# Nanobody substitutions against a peptidase S24/S26A/S26B/S26C domain-containing protein

Target sequence: MLSKTSTTCFGTSKAEAKSRGSARVERLSRIVVRIHGDSMWPTFRDGDQVEAVAGLLPELGDIVVAKHPWKSVHIVKRVKDIQPSGFFLEGDNPDPTGSEDSHNFGPIPASLIIAAIPN

Starting nanobody, numbered sequentially like the target: QVQLVESGGGLVQAGGSLRLSCAASGRSVYSINMAWFRQAPGKEREFVAAVLYDGSLKYADSVKGRFTISRDNAKNTVFLQMNSLKPEDTAVYYCAASRRRYGLTSPEDYDYWGQGTQVTVSS

All structures and binding effects described here were computed, and none was measured.

## Design 1: Y to R at position 30, G to D at 103, S to R at 106

Binder Y30, in CDR1, hydrogen-bonded to the backbone of target I82 and packed against I82, Q83 and P84. G103 and S106, in CDR3, made no steady contact. The design was far inferior to the starting baseline by the score and had no reliable pose. Losing the aromatic ring may have mattered, though three new charges arrived together.

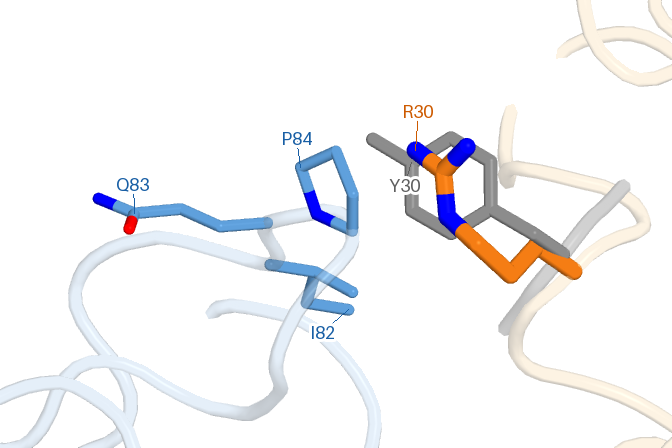
Y to R at position 30 near target I82, Q83 and P84, with the old side chain gray, the new one orange and target residues blue. Only one of the repeated predictions is pictured each time, with dashes for its possible hydrogen bonds; some don't hold up in repeat predictions, and the text doesn't count them.

## Design 2: Y to R at position 30, S to T at 98, R to K at 101

Alongside the Y30 change, this altered two CDR3 residues. S98 grazed target L57. R101 paired backbones with G55, lay against G55 through L57, and hydrogen-bonded to the backbones of L56, A110 and I113. The modelled interface deteriorated sharply, leaving no dependable pose. The Y30 substitution, shared with design 1, was a plausible cause.

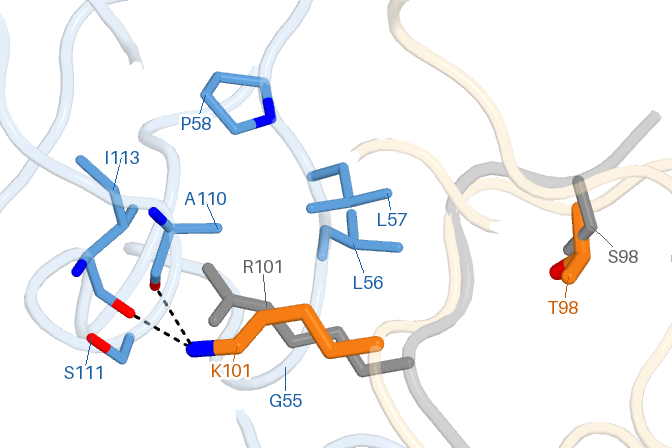
R to K at 101 and S to T at 98, with target G55 through P58, A110 and I113.

## Design 3: Y to M at position 30, Y to H at 102

Binder Y30 covered target I82 through P84, while Y102 rested on G55. The pair was predicted to diminish binding. M30 touched only P84, and H102 had no steady partner. Methionine lacks both ring and hydroxyl, which could explain its smaller footprint.

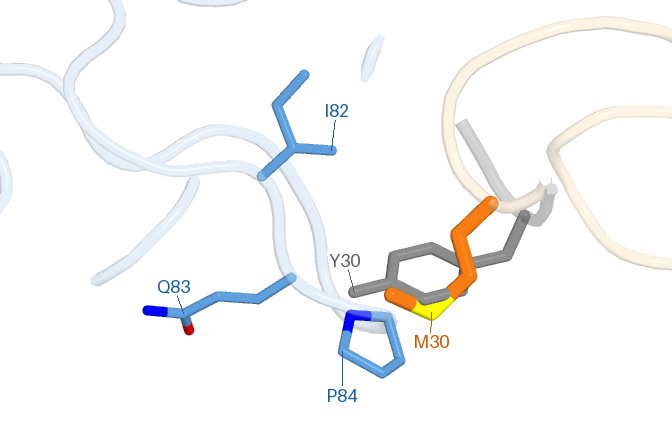
Y to M at 30 beside target I82, Q83 and P84.

## Design 4: R to E at position 27, R to S at 101

Binder R27, in CDR1, hydrogen-bonded to the backbone of target P58 and packed on E59; R101 lay along G55 through L57. By the score this was far inferior, and its placement was uncertain. Glutamate might repel target E59, and serine was probably too short to replace arginine's packing.

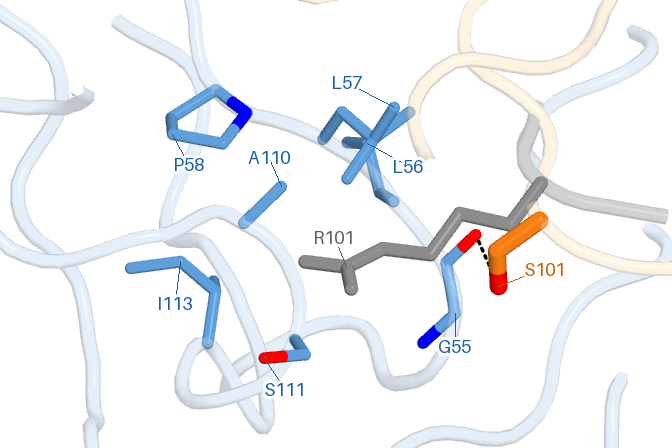
R to S at 101, with target G55 through P58, A110 and I113.

## Design 5: R to S at position 99, R to D at 101, Y to N at 112

In CDR3, R99 formed salt bridges with target E59 and D62, packed on L56 and E59, and hydrogen-bonded to the L57 backbone. R101 reached A110 and I113, and Y112 brushed E59. Predicted binding diminished greatly, with no credible pose. Removing two arginines and adding an acid probably suited this acidic patch poorly.

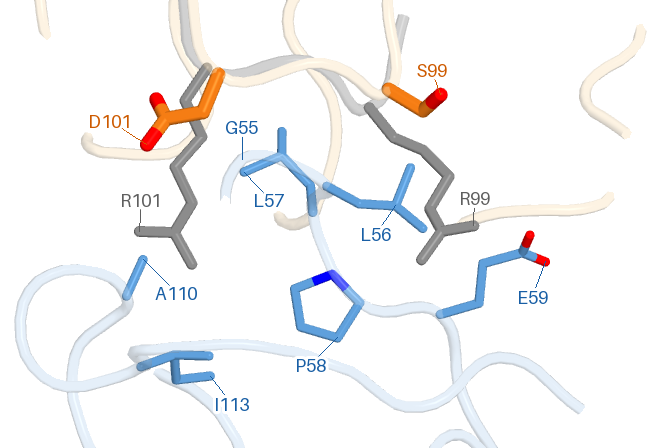
R to D at 101 and R to S at 99, with target G55 through E59, A110 and I113.

## Design 6: Y to N at position 102, L to S at 104

Binder Y102 rested on target G55, and L104 had no steady contact. The modelled interface improved, making this the baseline. Neither new residue held a contact, but binder R100 gained packing on target L28 while R101 lost its packing on L56. Smaller polar side chains may have let CDR3 settle differently; the contacts did not clearly explain the gain.

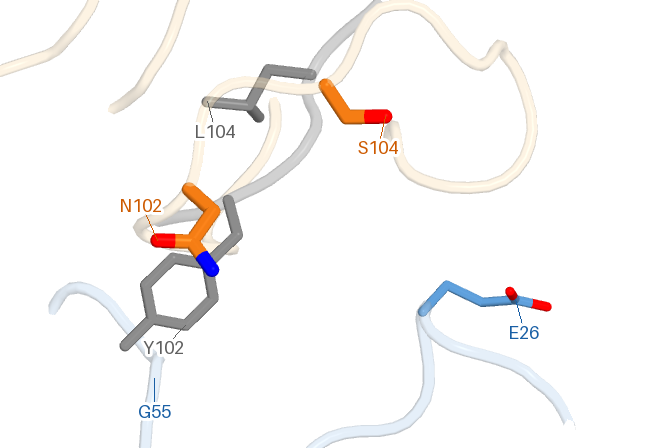
Y to N at 102 and L to S at 104, with target E26 and G55.

## Design 7: R to Y at position 27, S to G at 31, R to F at 101

Binder R27 met target P58 and E59, S31 skimmed L57 and I82, and R101 contacted G55, L57, A110 and I113. These substitutions were predicted to diminish binding severely, and no pose could be trusted. Rigid rings may have fitted poorly where flexible arginines had been.

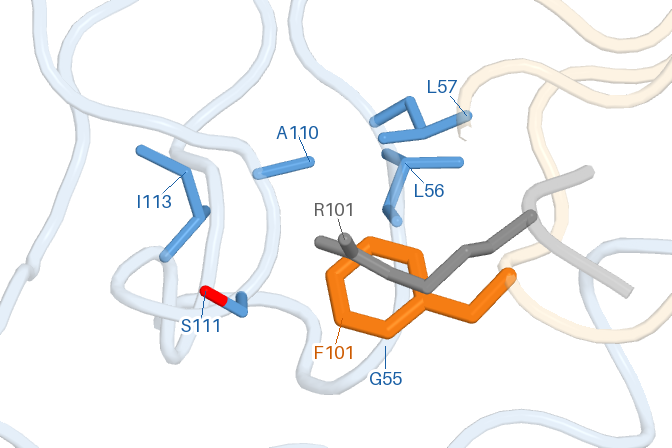
R to F at 101, with target G55 through L57, A110 and I113.

## Design 8: S to P at position 28, R to P at 100, Y to W at 110

Binder R100 packed on target L28; S28 and Y110 lacked steady contacts. The design was superior by the score and became the baseline. Binder P28 now packed on target I82, and P100 on R24, V25 and L28. W110 made no steady contact, while binder D109 gained a salt bridge to target R27. The prolines plausibly stiffened their loops and added nonpolar surface, although no substitution was isolated.

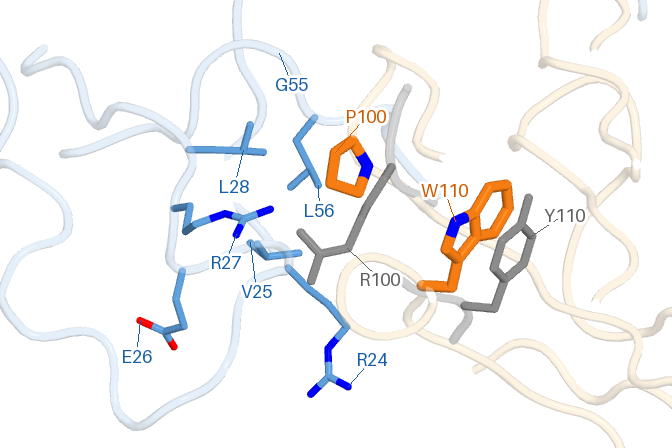
R to P at 100 and Y to W at 110, with target R24 through L28, G55 and L56.

## Design 9: Y to F at position 30, N to T at 33, R to K at 101

Binder Y30 hydrogen-bonded to target I82, N33 grazed L57, and R101 bonded to the G55, A110 and I113 backbones. A large deterioration of the modelled interface followed. K101 kept arginine's contacts, T33 still grazed L57, and binder S31 gained target F87. F30 packed on I82 through P84 but lost the hydrogen bond, making the missing hydroxyl a likely, unproven, cause.

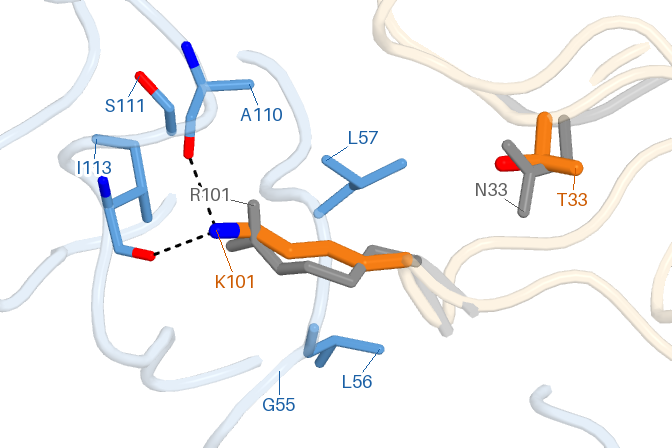
R to K at 101 and N to T at 33, with target G55 through L57, A110 and I113.

## Design 10: Y to F at position 53, R to M at 101

In CDR2, Y53 packed on target L57 and A110, and R101 also met both. The score was essentially unchanged, so the baseline stayed. F53 kept both contacts. M101 retained the G55 backbone bond and packed on G55, L57 and I113, without hydrogen bonds to A110 or I113. Nonpolar packing apparently could stand in for those bonds.

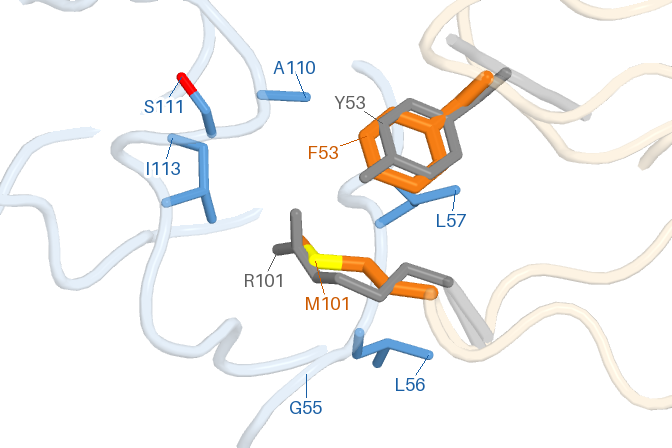
R to M at 101 and Y to F at 53, with target G55 through L57, A110 and I113.

## Design 11: R to D at position 101, W to I at 110

Binder R101 stretched across target G55 and L57 toward I113, whereas W110 had no steady partner. Predicted binding diminished steeply, and no convincing pose emerged. A short acid probably suited neither the leucine nor the nearby backbone carbonyls.

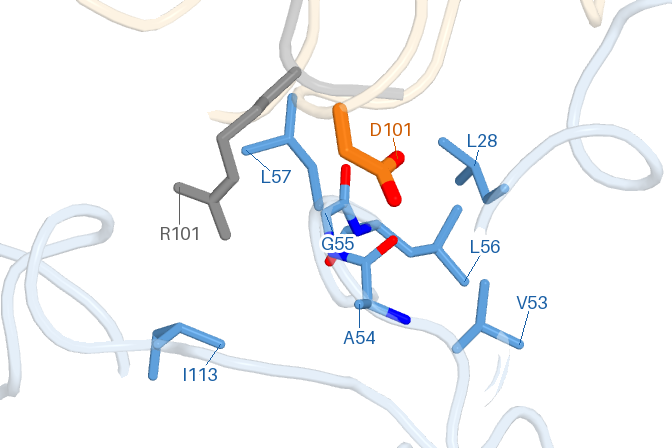
R to D at 101, overlaid on the baseline pose, with target L28, V53 through L57 and I113.

## Design 12: R to M at position 101, S to D at 106

Binder R101 hydrogen-bonded to target A110 and I113; S106 made no steady contact. The modelled interface held about level, and the baseline was kept. M101 again packed on G55, L57 and I113, while D106 found no partner. This second result suggested that a long, flexible side chain mattered more at 101 than positive charge.

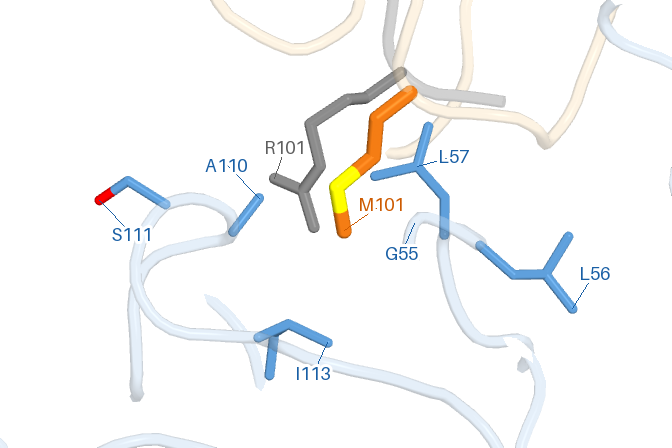
R to M at 101, with target G55 through L57, A110 and I113.

## Design 13: Y to S at position 30, D to M at 109

Binder Y30 engaged target I82 through P84, and D109 paired with target R27. The result was far inferior by the score, without a reliable pose. Serine's hydroxyl probably could not reach as far as tyrosine's, and methionine could not form the salt bridge.

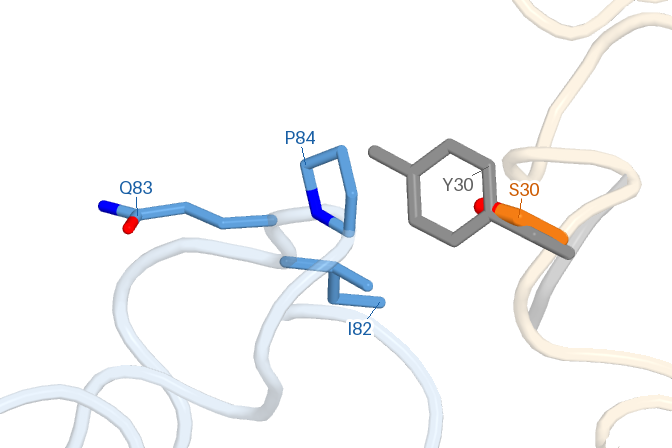
Y to S at 30, overlaid on the baseline pose, with target I82, Q83 and P84.

## Design 14: S to T at position 98, R to L at 99, D to Y at 109

Binder S98 brushed target L57, R99 bridged to E59 and D62, and D109 bridged to target R27. The modelled interface deteriorated greatly, with no settled placement. Neutral replacements removed both charge pairings, a likely reason.

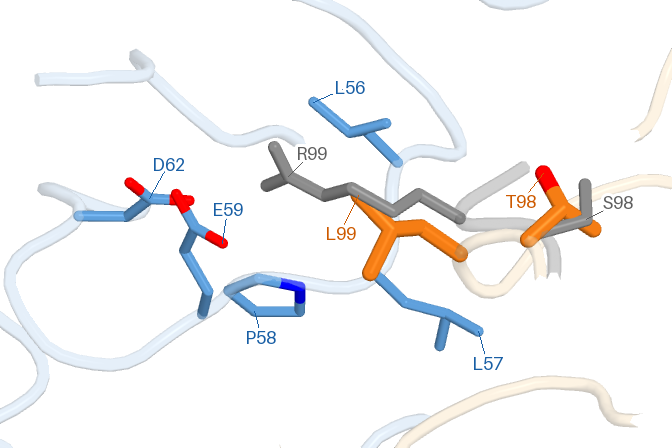
R to L at 99 and S to T at 98, overlaid on the baseline pose, with target L56 through E59 and D62.

## Design 15: P to L at position 28, R to L at 99

Binder P28 packed on target I82, and R99 paired with E59 and D62. This was predicted to diminish binding heavily, and the pose was unresolved. With D109 intact this time, suspicion fell on losing R99, though losing the proline could have contributed.

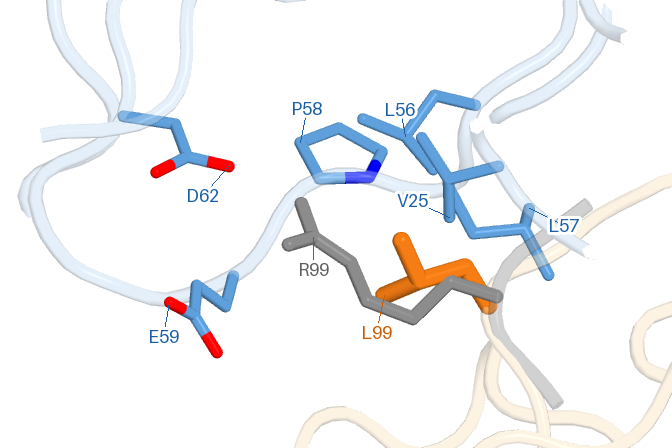
R to L at 99, overlaid on the baseline pose, with target V25, L56 through E59 and D62.

## Design 16: I to L at position 32, R to E at 99, D to R at 111

Binder I32 and D111 lightly touched target L57 and V25, respectively, while R99 met E59 and D62. The design proved far inferior by the score and gave no trustworthy pose. Glutamate at 99 would likely be repelled by both target acids.

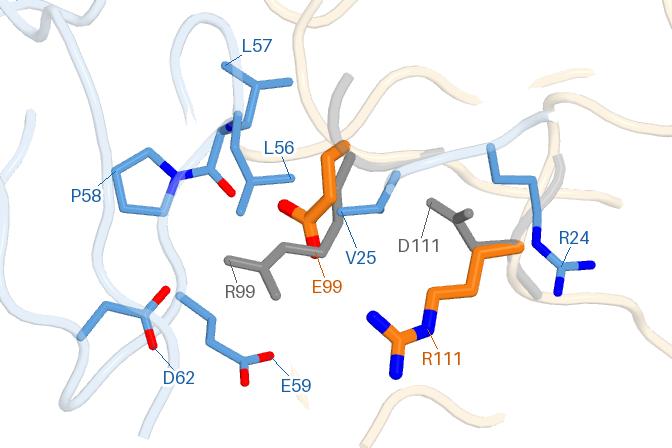
R to E at 99 and D to R at 111, overlaid on the baseline pose, with target R24, V25, L56 through E59 and D62.

## What the predictions favored

Design 8 was the best overall, far superior to the start by the score and with a confidently modelled interface. It carried P28, P100, N102, S104 and W110.

Final sequence: QVQLVESGGGLVQAGGSLRLSCAASGRPVYSINMAWFRQAPGKEREFVAAVLYDGSLKYADSVKGRFTISRDNAKNTVFLQMNSLKPEDTAVYYCAASRPRNGSTSPEDWDYWGQGTQVTVSS

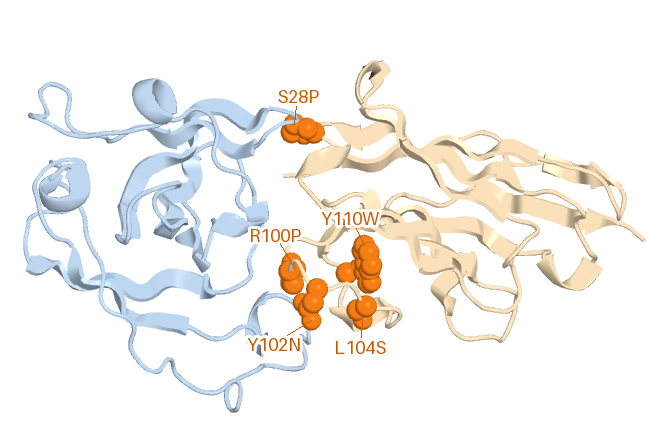
The final complex, with the target pale blue, the binder pale orange and side chains differing from the start as orange spheres.

The predictions favored arginine at binder position 99 against target E59 and D62, and tyrosine at 30 to pack on Q83 and P84 and hydrogen-bond to I82. Position 101 suited a long, flexible chain along target G55 and L57, either arginine or methionine; lysine appeared only alongside Y30 substitutions, so its effect remained unclear. Position 53 accepted either tyrosine or phenylalanine against L57 and A110.

Around this core, the favored binder had prolines at 28 and 100 for packing, small polar residues at 102 and 104, R27 beside target E59, and D109 opposite target R27. The predictions argued against replacing Y30 or R99, putting short, acidic or aromatic residues at 101, or removing the charges at 27 and 109, although every such substitution was tested in combination with others.